The target was the plasmid stabilization system protein ParE from Balneolaceae.

Target sequence: MSNLAFELDDAAEAEFYDIIEYYKQFDKELSLDFVKEFDDAVQRLMKFPKAGHPYLHQTQRIFLNRFPYAIVYKLYRDELIVVFAIMHMRRKPDYWEKRLNP

Starting nanobody, numbered sequentially along the chain: QVQLVESGGGLVQAGGSLRLSCTASGYIRDIIIWAWYRQAPGKERELVAAILSSYIKFYADSVKGRFTISRDNTKNTVSLQMDSLKPEDTAVYYCNAELDADSGGGGDEFWGQGTQVTVSS

A model of the two together, with the target as the first chain:
């Protein structure tokens, strides 16, 4: 039985929407593929919250397969996952840092 | 071909609640995005809510805090719980599904026939 909660930072939610719109302009199927892969990744993350790779500022990250993005998240007290960024691999590694302490 | 069947519309007094449901039938593929739209007479159709993932949902500002979208993947069903209804919510509500494309095409999009929601003062 899992009582793990999930939150998506407002800025990360905006990133999710922006990525979908970016791919939709080329091919609606690509945008749907991104959505499916993101959803699968979050589902795996929620099942195995400690399996992500250690990253900056005591966060963890997991990578998407087909898309150049990583999900940057933090696990609080084995009770809450907050996703702080859906980070393009070319972005500055800690551009999302201030989202940790808004 | 996929068919979307809506249910749960009707007449309700202001402050009341309704639950809309939409079920996909026919040739079923992975539904990626569920959405509810509405259209009032003389107005453009507007997005009300979408569920893009079990963890990512969108709501129009006019319904935030009052409406809740949910999905049941085992039944290929999306629901919209509508609470604290207002006369301004009166419209035909349409469910919309975007499916994973099989080989050879872009994503498929399907619309329900619509269900009337009328909120009396």
């Amino acid at each position: 039985m899992s009582n793990l909660a999930f939150e998506l930072d407002d800025a990360a939610e905006a990133e999710f929407y922006d990525i979908i719109e970016y791919y939709k302009q080329f091919d609606k199927e690509l945008s749907l593929d991104f959505v499916k892969e993101f959803d699968d990744a979050v589902q795996r993350l929620m099942k195995f919250p400690k399996a992500g790779h250690p990253y900056l500022h005591q966060t963890q990250r997991i990578f998407l397969n087909r898309f150049p993005y990583a999900i940057v998240y933090k696990l609080y007290r084995d009770e809450l996952i907050v996703v702080f960024a859906i980070m393009h691999m070319r972005r500055k590694p800690d551009y999302w840092e201030k989202r940790l302490n808004p | 071909q996929v068919q979307l069947v809506e249910s749960g519309g009707g007449l309700v007094q202001a402050g009341g609640s309704l639950r809309l449901s939409c079920t996909a039938s026919g040739y079923i593929r992975d539904i990626i995005i569920w959405a509810w739209y509405r259209q009032a007479p003389g107005k453009e159709r507007e997005l009300v809510a979408a569920i893009l993932s079990s963890y990512i949902k969108f709501y129009a500002d006019s319904v935030k805090g009052r409406f809740t979208i949910s999905r049941d993947n085992t039944k290929n069903t999306v629901s919209l719980q509508m609470d604290s209804l207002k006369p301004e919510d009166t419209a035909v509500y349409y469910c919309n599904a975007e499916l994973d494309a099989d080989s050879g095409g872009g994503g498929d999009e399907f619309w329900g026939q619509g269900t009337q929601v009328t909120v009396s003062s």

Every structure and every effect on binding described here came from computation, not from an experiment.

## Candidate 1: position 55

Glycine in place of Tyr55, in the binder's CDR2 loop, was computed to be unfavorable. The tyrosine had rested against target Phe6, Val42 and Met46, a hydrophobic patch suited to an aromatic ring. Glycine had no side chain to cover it, which may explain why the candidate could not be placed confidently on the target. The starting design remained the incumbent, the best design so far.

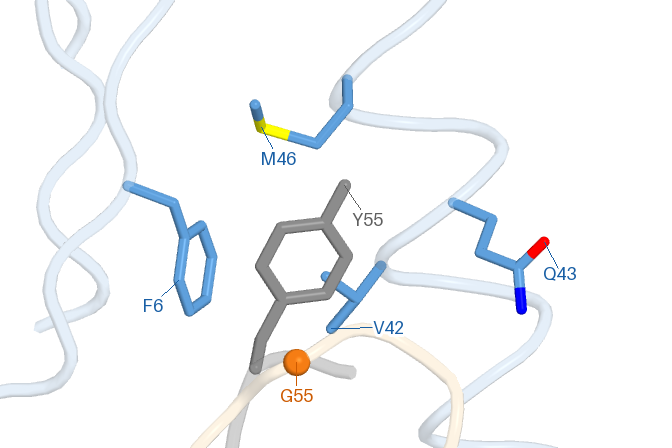
Glycine in place of Tyr55 near target Phe6, Val42, Gln43 and Met46, with the old side chain in gray, the new in orange and target residues in blue. In every panel, a dashed line is a polar contact in that particular model; the discussion ignores those that don't recur across predictions.

## Candidate 2: positions 106 and 109

Alanine in place of Gly106 and tyrosine in place of Glu109, both in CDR3, were together computed to be unfavorable. Gly106 had only grazed target Glu29, whereas Glu109 had formed a salt bridge with target Lys28. Losing that charge pair was a plausible cost, but no reliable binding arrangement emerged, and neither edit was tested alone.

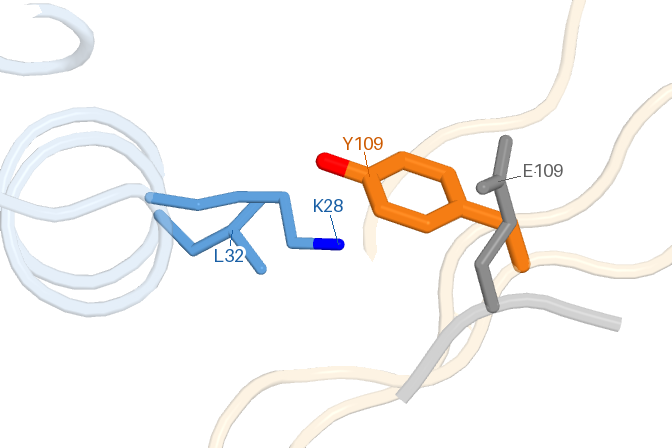
Tyrosine in place of Glu109, beside target Lys28 and Leu32.

## Candidate 3: position 54

Phenylalanine in place of Ser54 in CDR2 was computed to be neutral. Neither residue held a steady contact with the target, so the added ring apparently found nothing to cover. Elsewhere, binder Ile32 lost its packing with target Lys36, and binder Ile33 and Glu98 lost theirs with target Leu32. The incumbent stayed.

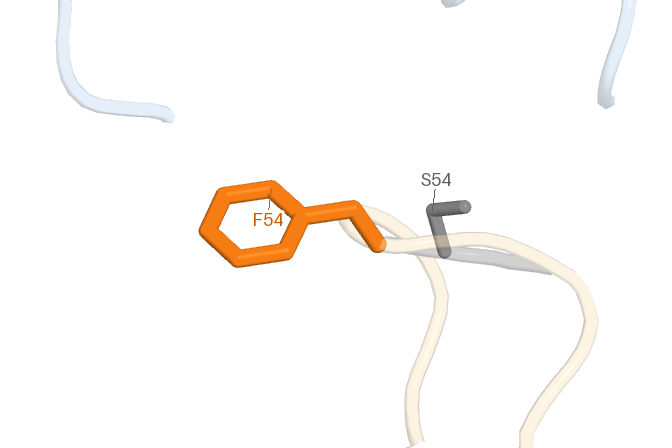
Phenylalanine in place of Ser54, with no target residue near enough to be drawn.

## Candidate 4: position 55

With leucine in place of Tyr55, the computed effect was unfavorable. Leucine preserved hydrophobic character, yet the modelled complex was uncertain. Its shorter, branched side chain may have been unable to span target Phe6, Val42 and Met46 as the ring had.

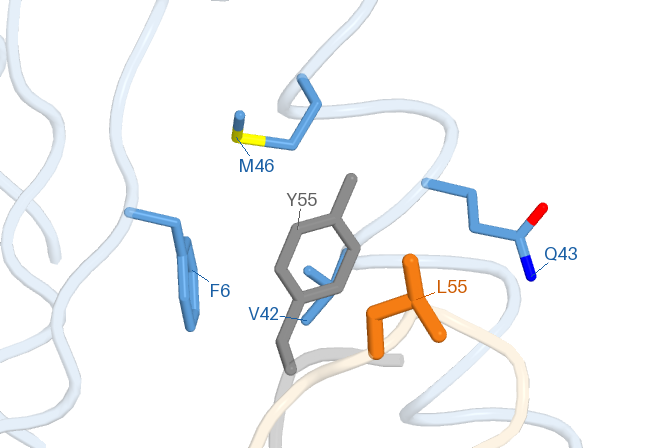
Leucine in place of Tyr55, near target Phe6, Val42, Gln43 and Met46.

## Candidate 5: position 33

In CDR1, tryptophan in place of Ile33 was computed to be unfavorable. The isoleucine had fitted against target Leu32 and Val35, a match of aliphatic side chains. The much larger indole probably did not suit that space, although no dependable pose was available to show a clash.

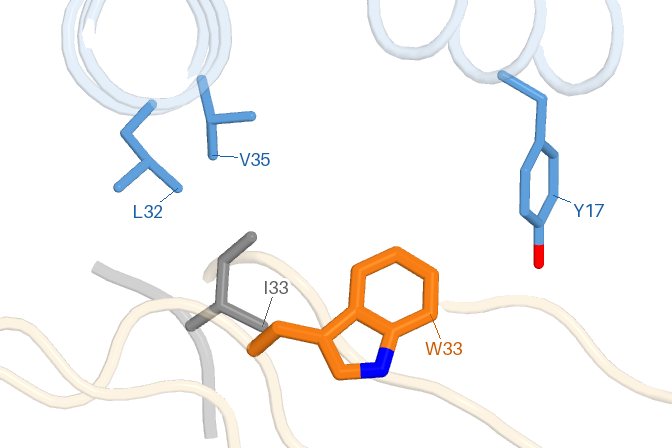
Tryptophan in place of Ile33, with target Tyr17, Leu32 and Val35.

## Candidate 6: position 52

Aspartate in place of Leu52 in CDR2 was computed to be strongly unfavorable. Leucine had lain against the ring of target Phe16, and without it the binder had no convincing placement. A likely reason was the cost of stripping water from a carboxylate beside a nonpolar surface that offered no compensating partner.

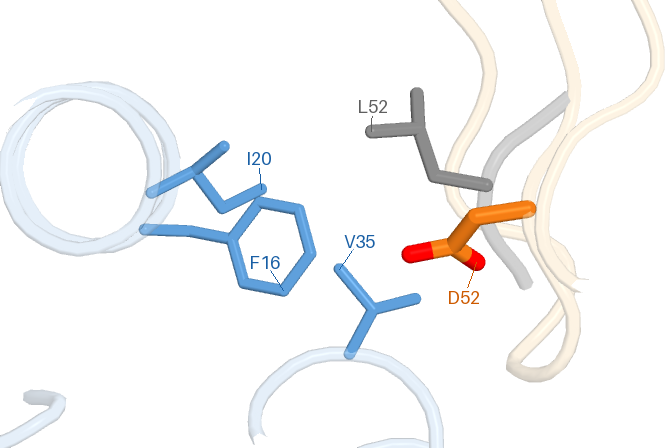
Aspartate in place of Leu52, overlaid on the earlier design's pose, with target Phe16, Ile20 and Val35.

## Candidate 7: position 55

Serine in place of Tyr55 gave an unfavorable computed result. Serine retained a hydroxyl but lacked the ring that had met target Phe6, Val42 and Met46. The new contacts could not be established, but the outcome suggested that a hydroxyl alone was no substitute for tyrosine's reach and nonpolar surface.

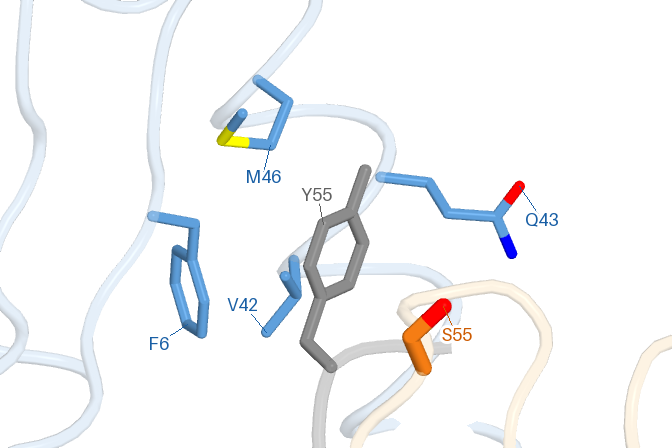
Serine in place of Tyr55, near target Phe6, Val42, Gln43 and Met46.

## Candidate 8: positions 30 and 56

Tyrosine in place of Asp30 in CDR1, combined with threonine in place of Ile56 in CDR2, was computed to be unfavorable. Asp30 had made only marginal contact with target Lys36, while Ile56 had nestled against target Phe16 and Phe38. The pair removed a negative charge near a lysine and brought a hydroxyl to an aromatic patch. Either could have hurt, and the unresolved pose did not separate them.

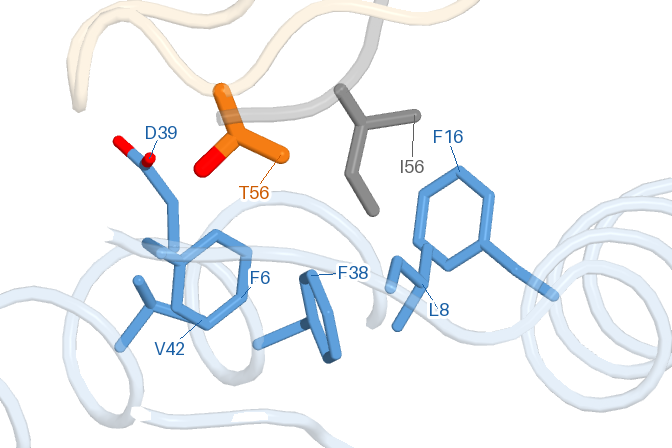
Threonine in place of Ile56, among target Phe6, Leu8, Phe16, Phe38, Asp39 and Val42.

## Candidate 9: position 101

Threonine in place of Ala101 in CDR3 left predicted binding essentially unchanged. Alanine had packed against target Glu29, whereas threonine only brushed it. The added hydroxyl found no steady partner on the target, and the edit was not kept.

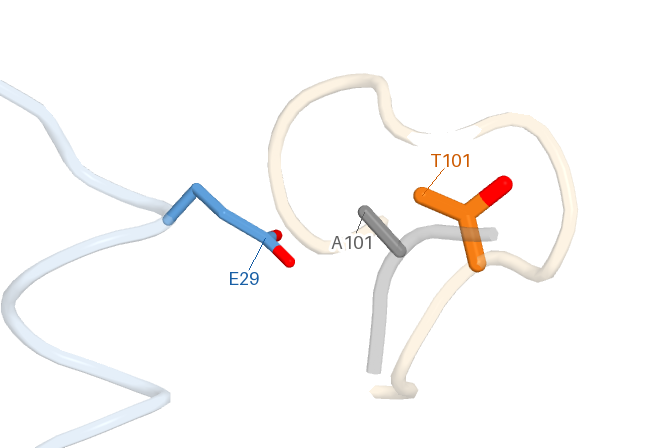
Threonine in place of Ala101, next to target Glu29.

## Candidate 10: position 52

Phenylalanine in place of Leu52 was computed to be neutral. The ring kept leucine's contact with target Phe16 and also reached Tyr17 and Val35. Given the aspartate result, this position seemed to need a nonpolar side chain, but the wider contact brought no evident benefit, and leucine stayed.

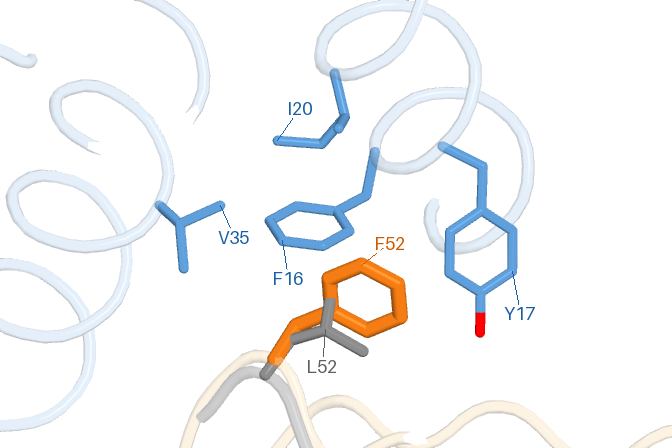
Phenylalanine in place of Leu52, with target Phe16, Tyr17, Ile20 and Val35.

## Candidate 11: positions 55 and 56

Glutamine in place of Tyr55 and valine in place of Ile56 together made no appreciable computed difference. Glutamine had no steady contact, but valine packed against target Phe6 and Val42, formerly tyrosine's partners, instead of Phe16 and Phe38. Binder Leu52 reached target Phe38 and binder Ser54 gained hydrogen bonds to target Asp39, while binder Ile33 lost target Leu32. This rearrangement of CDR2 may have offset the missing ring. The starting design was still the incumbent.

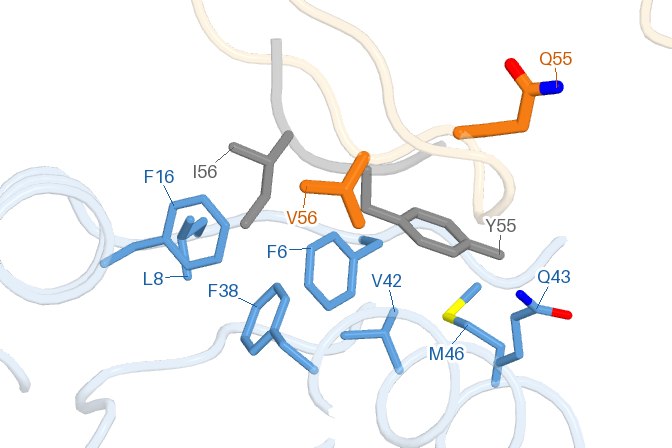
Glutamine in place of Tyr55 and valine in place of Ile56, with target residues including Phe6, Phe16, Phe38 and Val42.

## Candidate 12: position 100

Leucine in place of Asp100 in CDR3 was computed to be favorable, and this candidate became the incumbent. Aspartate had formed a salt bridge with target Lys36; leucine instead lay along target Glu29, Leu32 and Asp33. Exposed salt bridges often contribute little, and the aspartate may also have been repelled by the nearby acidic residues. Leucine could avoid that repulsion while covering the target's leucine and the carbon portions of its charged neighbors.

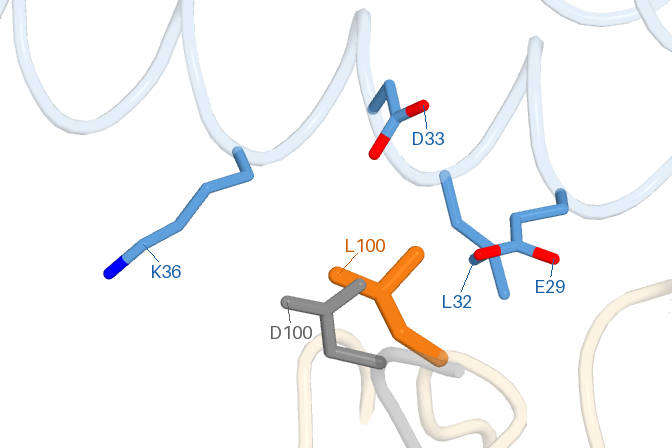
Leucine in place of Asp100, beside target Glu29, Leu32, Asp33 and Lys36.

## Candidate 13: position 33

On the new incumbent, leucine in place of Ile33 was computed to be strongly unfavorable. Isoleucine's fit against target Leu32 and Val35 gave way to a complex that could not be modelled with confidence. Because these side chains are isomers, and tryptophan had also fared poorly, the position appeared to depend on isoleucine's beta-branched shape as well as its hydrophobicity.

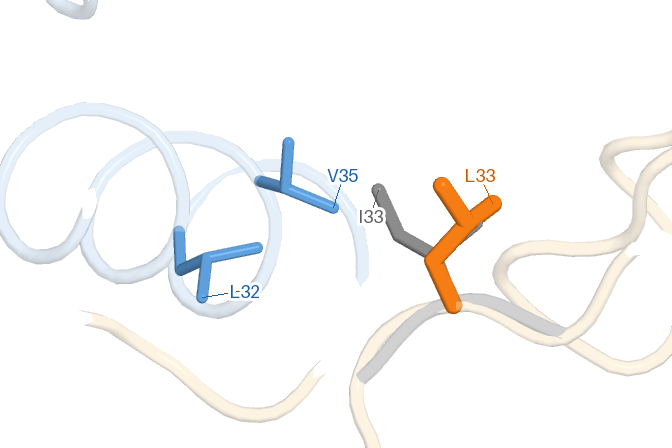
Leucine in place of Ile33, overlaid on the earlier design's pose, with target Leu32 and Val35.

## Candidate 14: position 53

Glycine in place of Ser53 in CDR2 was computed to be strongly favorable. Serine had hydrogen-bonded to target Asp39, while glycine only skimmed Val35 and Asp39. However, neighboring binder Ser54 gained a backbone hydrogen bond to that aspartate. Relative to the incumbent, binder Ile56 also gained packing with target Phe16, and binder Glu98 with target Lys28.

Glycine's small size and backbone freedom probably let the loop settle more closely against the target helix, outweighing the lost bond. The edit joined Leu100 in the incumbent.

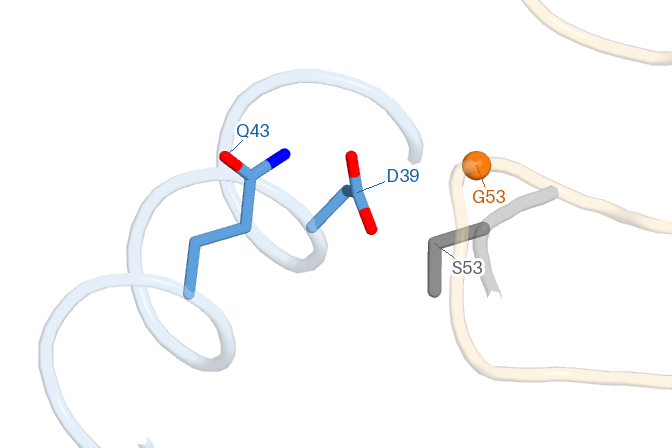
Glycine in place of Ser53, near target Asp39 and Gln43.

## Candidate 15: positions 32 and 55

Pairing leucine in place of Ile32 in CDR1 with glutamine in place of Tyr55 was computed to be strongly unfavorable. The new leucine kept isoleucine's partners, target Leu32, Val35 and Lys36. Glutamine still met target Phe6 and Val42 but lost Gln43 and Met46, which the incumbent's tyrosine had reached.

Binder Leu100 traded target Glu29 for Lys36, binder Ile33 lost target Leu32, and binder Glu98 stopped packing against target Lys28. The disturbance thus involved all three loops and could not be assigned to either edit alone.

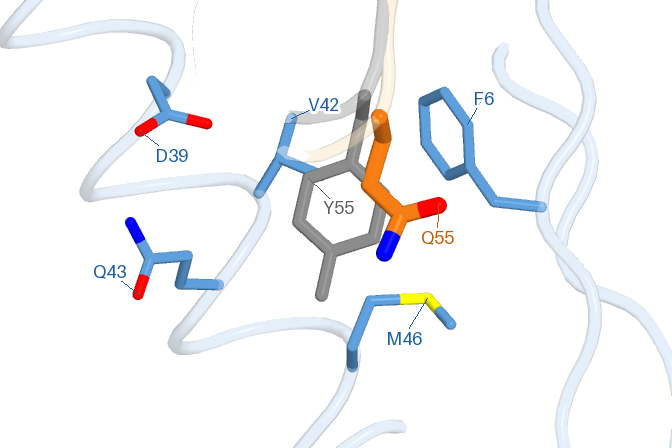
Glutamine in place of Tyr55, with target Phe6, Asp39, Val42, Gln43 and Met46.

## Candidate 16: positions 98 and 108

Glutamine in place of Glu98 and asparagine in place of Asp108, both in CDR3, were jointly computed to be favorable. Position 98 gave up its salt bridge and packing with target Lys28 but still met target Leu32. Asp108 had lacked any steady contact, whereas asparagine packed against target Lys28 and Leu32 and hydrogen-bonded to Glu29. Binder Ala101 added a backbone hydrogen bond to the same glutamate.

Turning acids into neutral amides may have eased the loop's approach to target Glu29, though the share of each edit was unknown. Both were carried into the new incumbent.

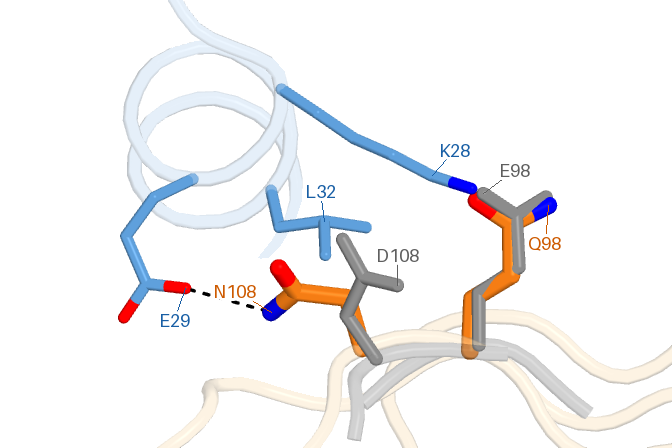
Glutamine in place of Glu98 and asparagine in place of Asp108, beside target Lys28, Glu29 and Leu32.

## Candidate 17: position 32

Tried alone, leucine in place of Ile32 was computed to be unfavorable. It again contacted target Leu32, Val35 and Lys36, and binder Leu100 gained packing with that lysine. Yet binder Ile33 lost target Leu32, binder Leu52 lost target Tyr17, and binder Ser54 lost a hydrogen bond to target Asp39. The altered branching seemed to unsettle neighboring residues even though the position's own partners were unchanged.

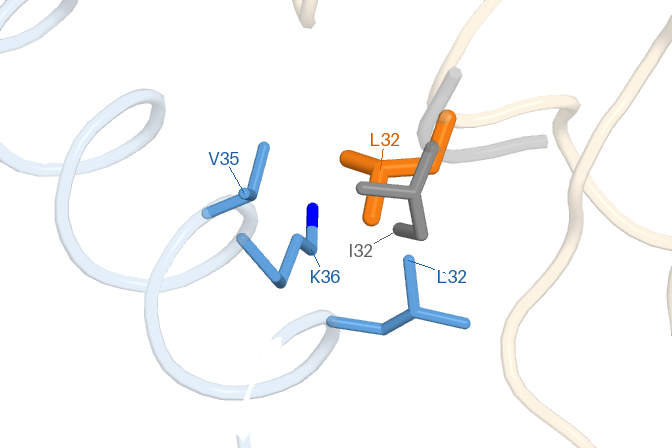
Leucine in place of binder Ile32, against target Leu32, Val35 and Lys36.

## Candidate 18: position 55

The computed effect of alanine in place of Tyr55 was unfavorable. Packing with target Phe6, Val42, Gln43 and Met46 disappeared, leaving only a faint contact with Asp39. A methyl group was presumably too short to reach the patch, in keeping with the glycine and serine results.

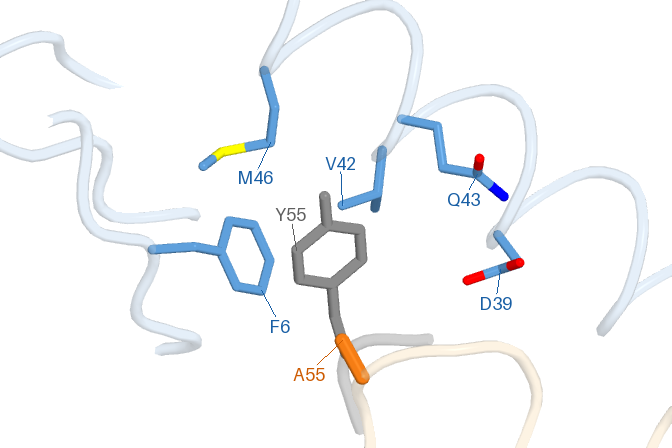
Alanine in place of Tyr55, with target Phe6, Asp39, Val42, Gln43 and Met46.

## Candidate 19: position 53

Histidine in place of Gly53 was computed to be strongly unfavorable. Where glycine had hardly met the target, histidine made a backbone hydrogen bond to Asp39. Binder Leu52 also gained target Val35 and Asp39, and binder Ser54 gained target Gln43. In CDR1, however, Ile32 lost target Leu32 and Lys36, and Ile33 lost target Leu32. Extra bulk may have tilted CDR1 away, consistent with glycine having outperformed serine too.

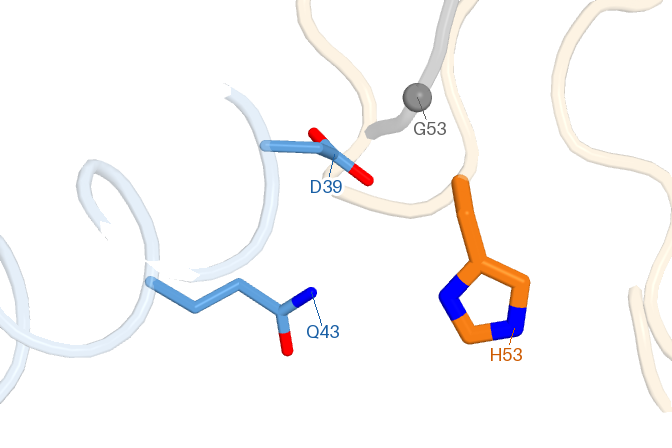
Histidine in place of Gly53, near target Asp39 and Gln43.

## What the predictions favored

The best design was candidate 16, carrying Gly53, Gln98, Leu100 and Asn108. Against the start, it was computed to be strongly favorable, and its interface was predicted with confidence.

Final sequence: QVQLVESGGGLVQAGGSLRLSCTASGYIRDIIIWAWYRQAPGKERELVAAILGSYIKFYADSVKGRFTISRDNTKNTVSLQMDSLKPEDTAVYYCNAQLLADSGGGGNEFWGQGTQVTVSS

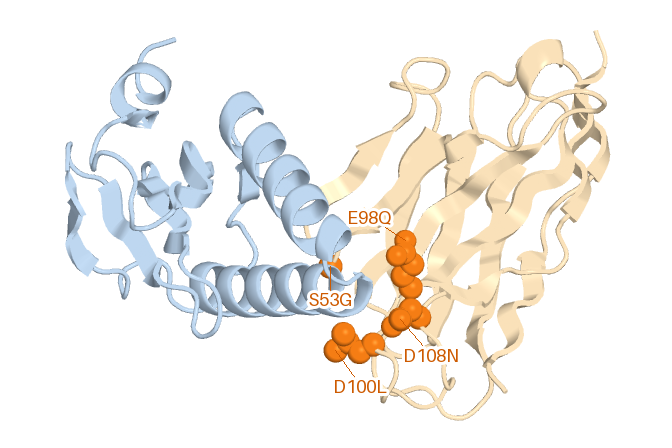
The whole final complex, with the target in pale blue, the binder in pale orange and side chains that differ from the start as orange spheres.

The predictions favored a precisely shaped hydrophobic center. Binder positions 32 and 33 did best as isoleucines against target Leu32 and Val35. Position 52 accepted leucine or phenylalanine against target Phe16 and Tyr17. Binder Tyr55 covered target Phe6, Val42, Gln43 and Met46, while binder Ile56 met target Phe6, Leu8, Phe16 and Phe38. Glycine was preferred at position 53, with binder Ser54 hydrogen-bonding to target Asp39.

In CDR3, the predictions favored less negative charge near target Glu29 and Asp33: leucine at position 100, and amides at 98 and 108 as a pair. Acids still had a place opposite lysines, with salt bridges from binder Asp30 to target Lys36 and from binder Glu109 to target Lys28. Binder Asp102 remained close to target Glu29, a possible repulsion that went untested.

The predictions argued against aspartate at binder position 52, bulk at 53, leucine at 32 or 33, and tryptophan at 33. They also disfavored smaller replacements for Tyr55, whose loss was tolerated only when glutamine there accompanied valine at 56.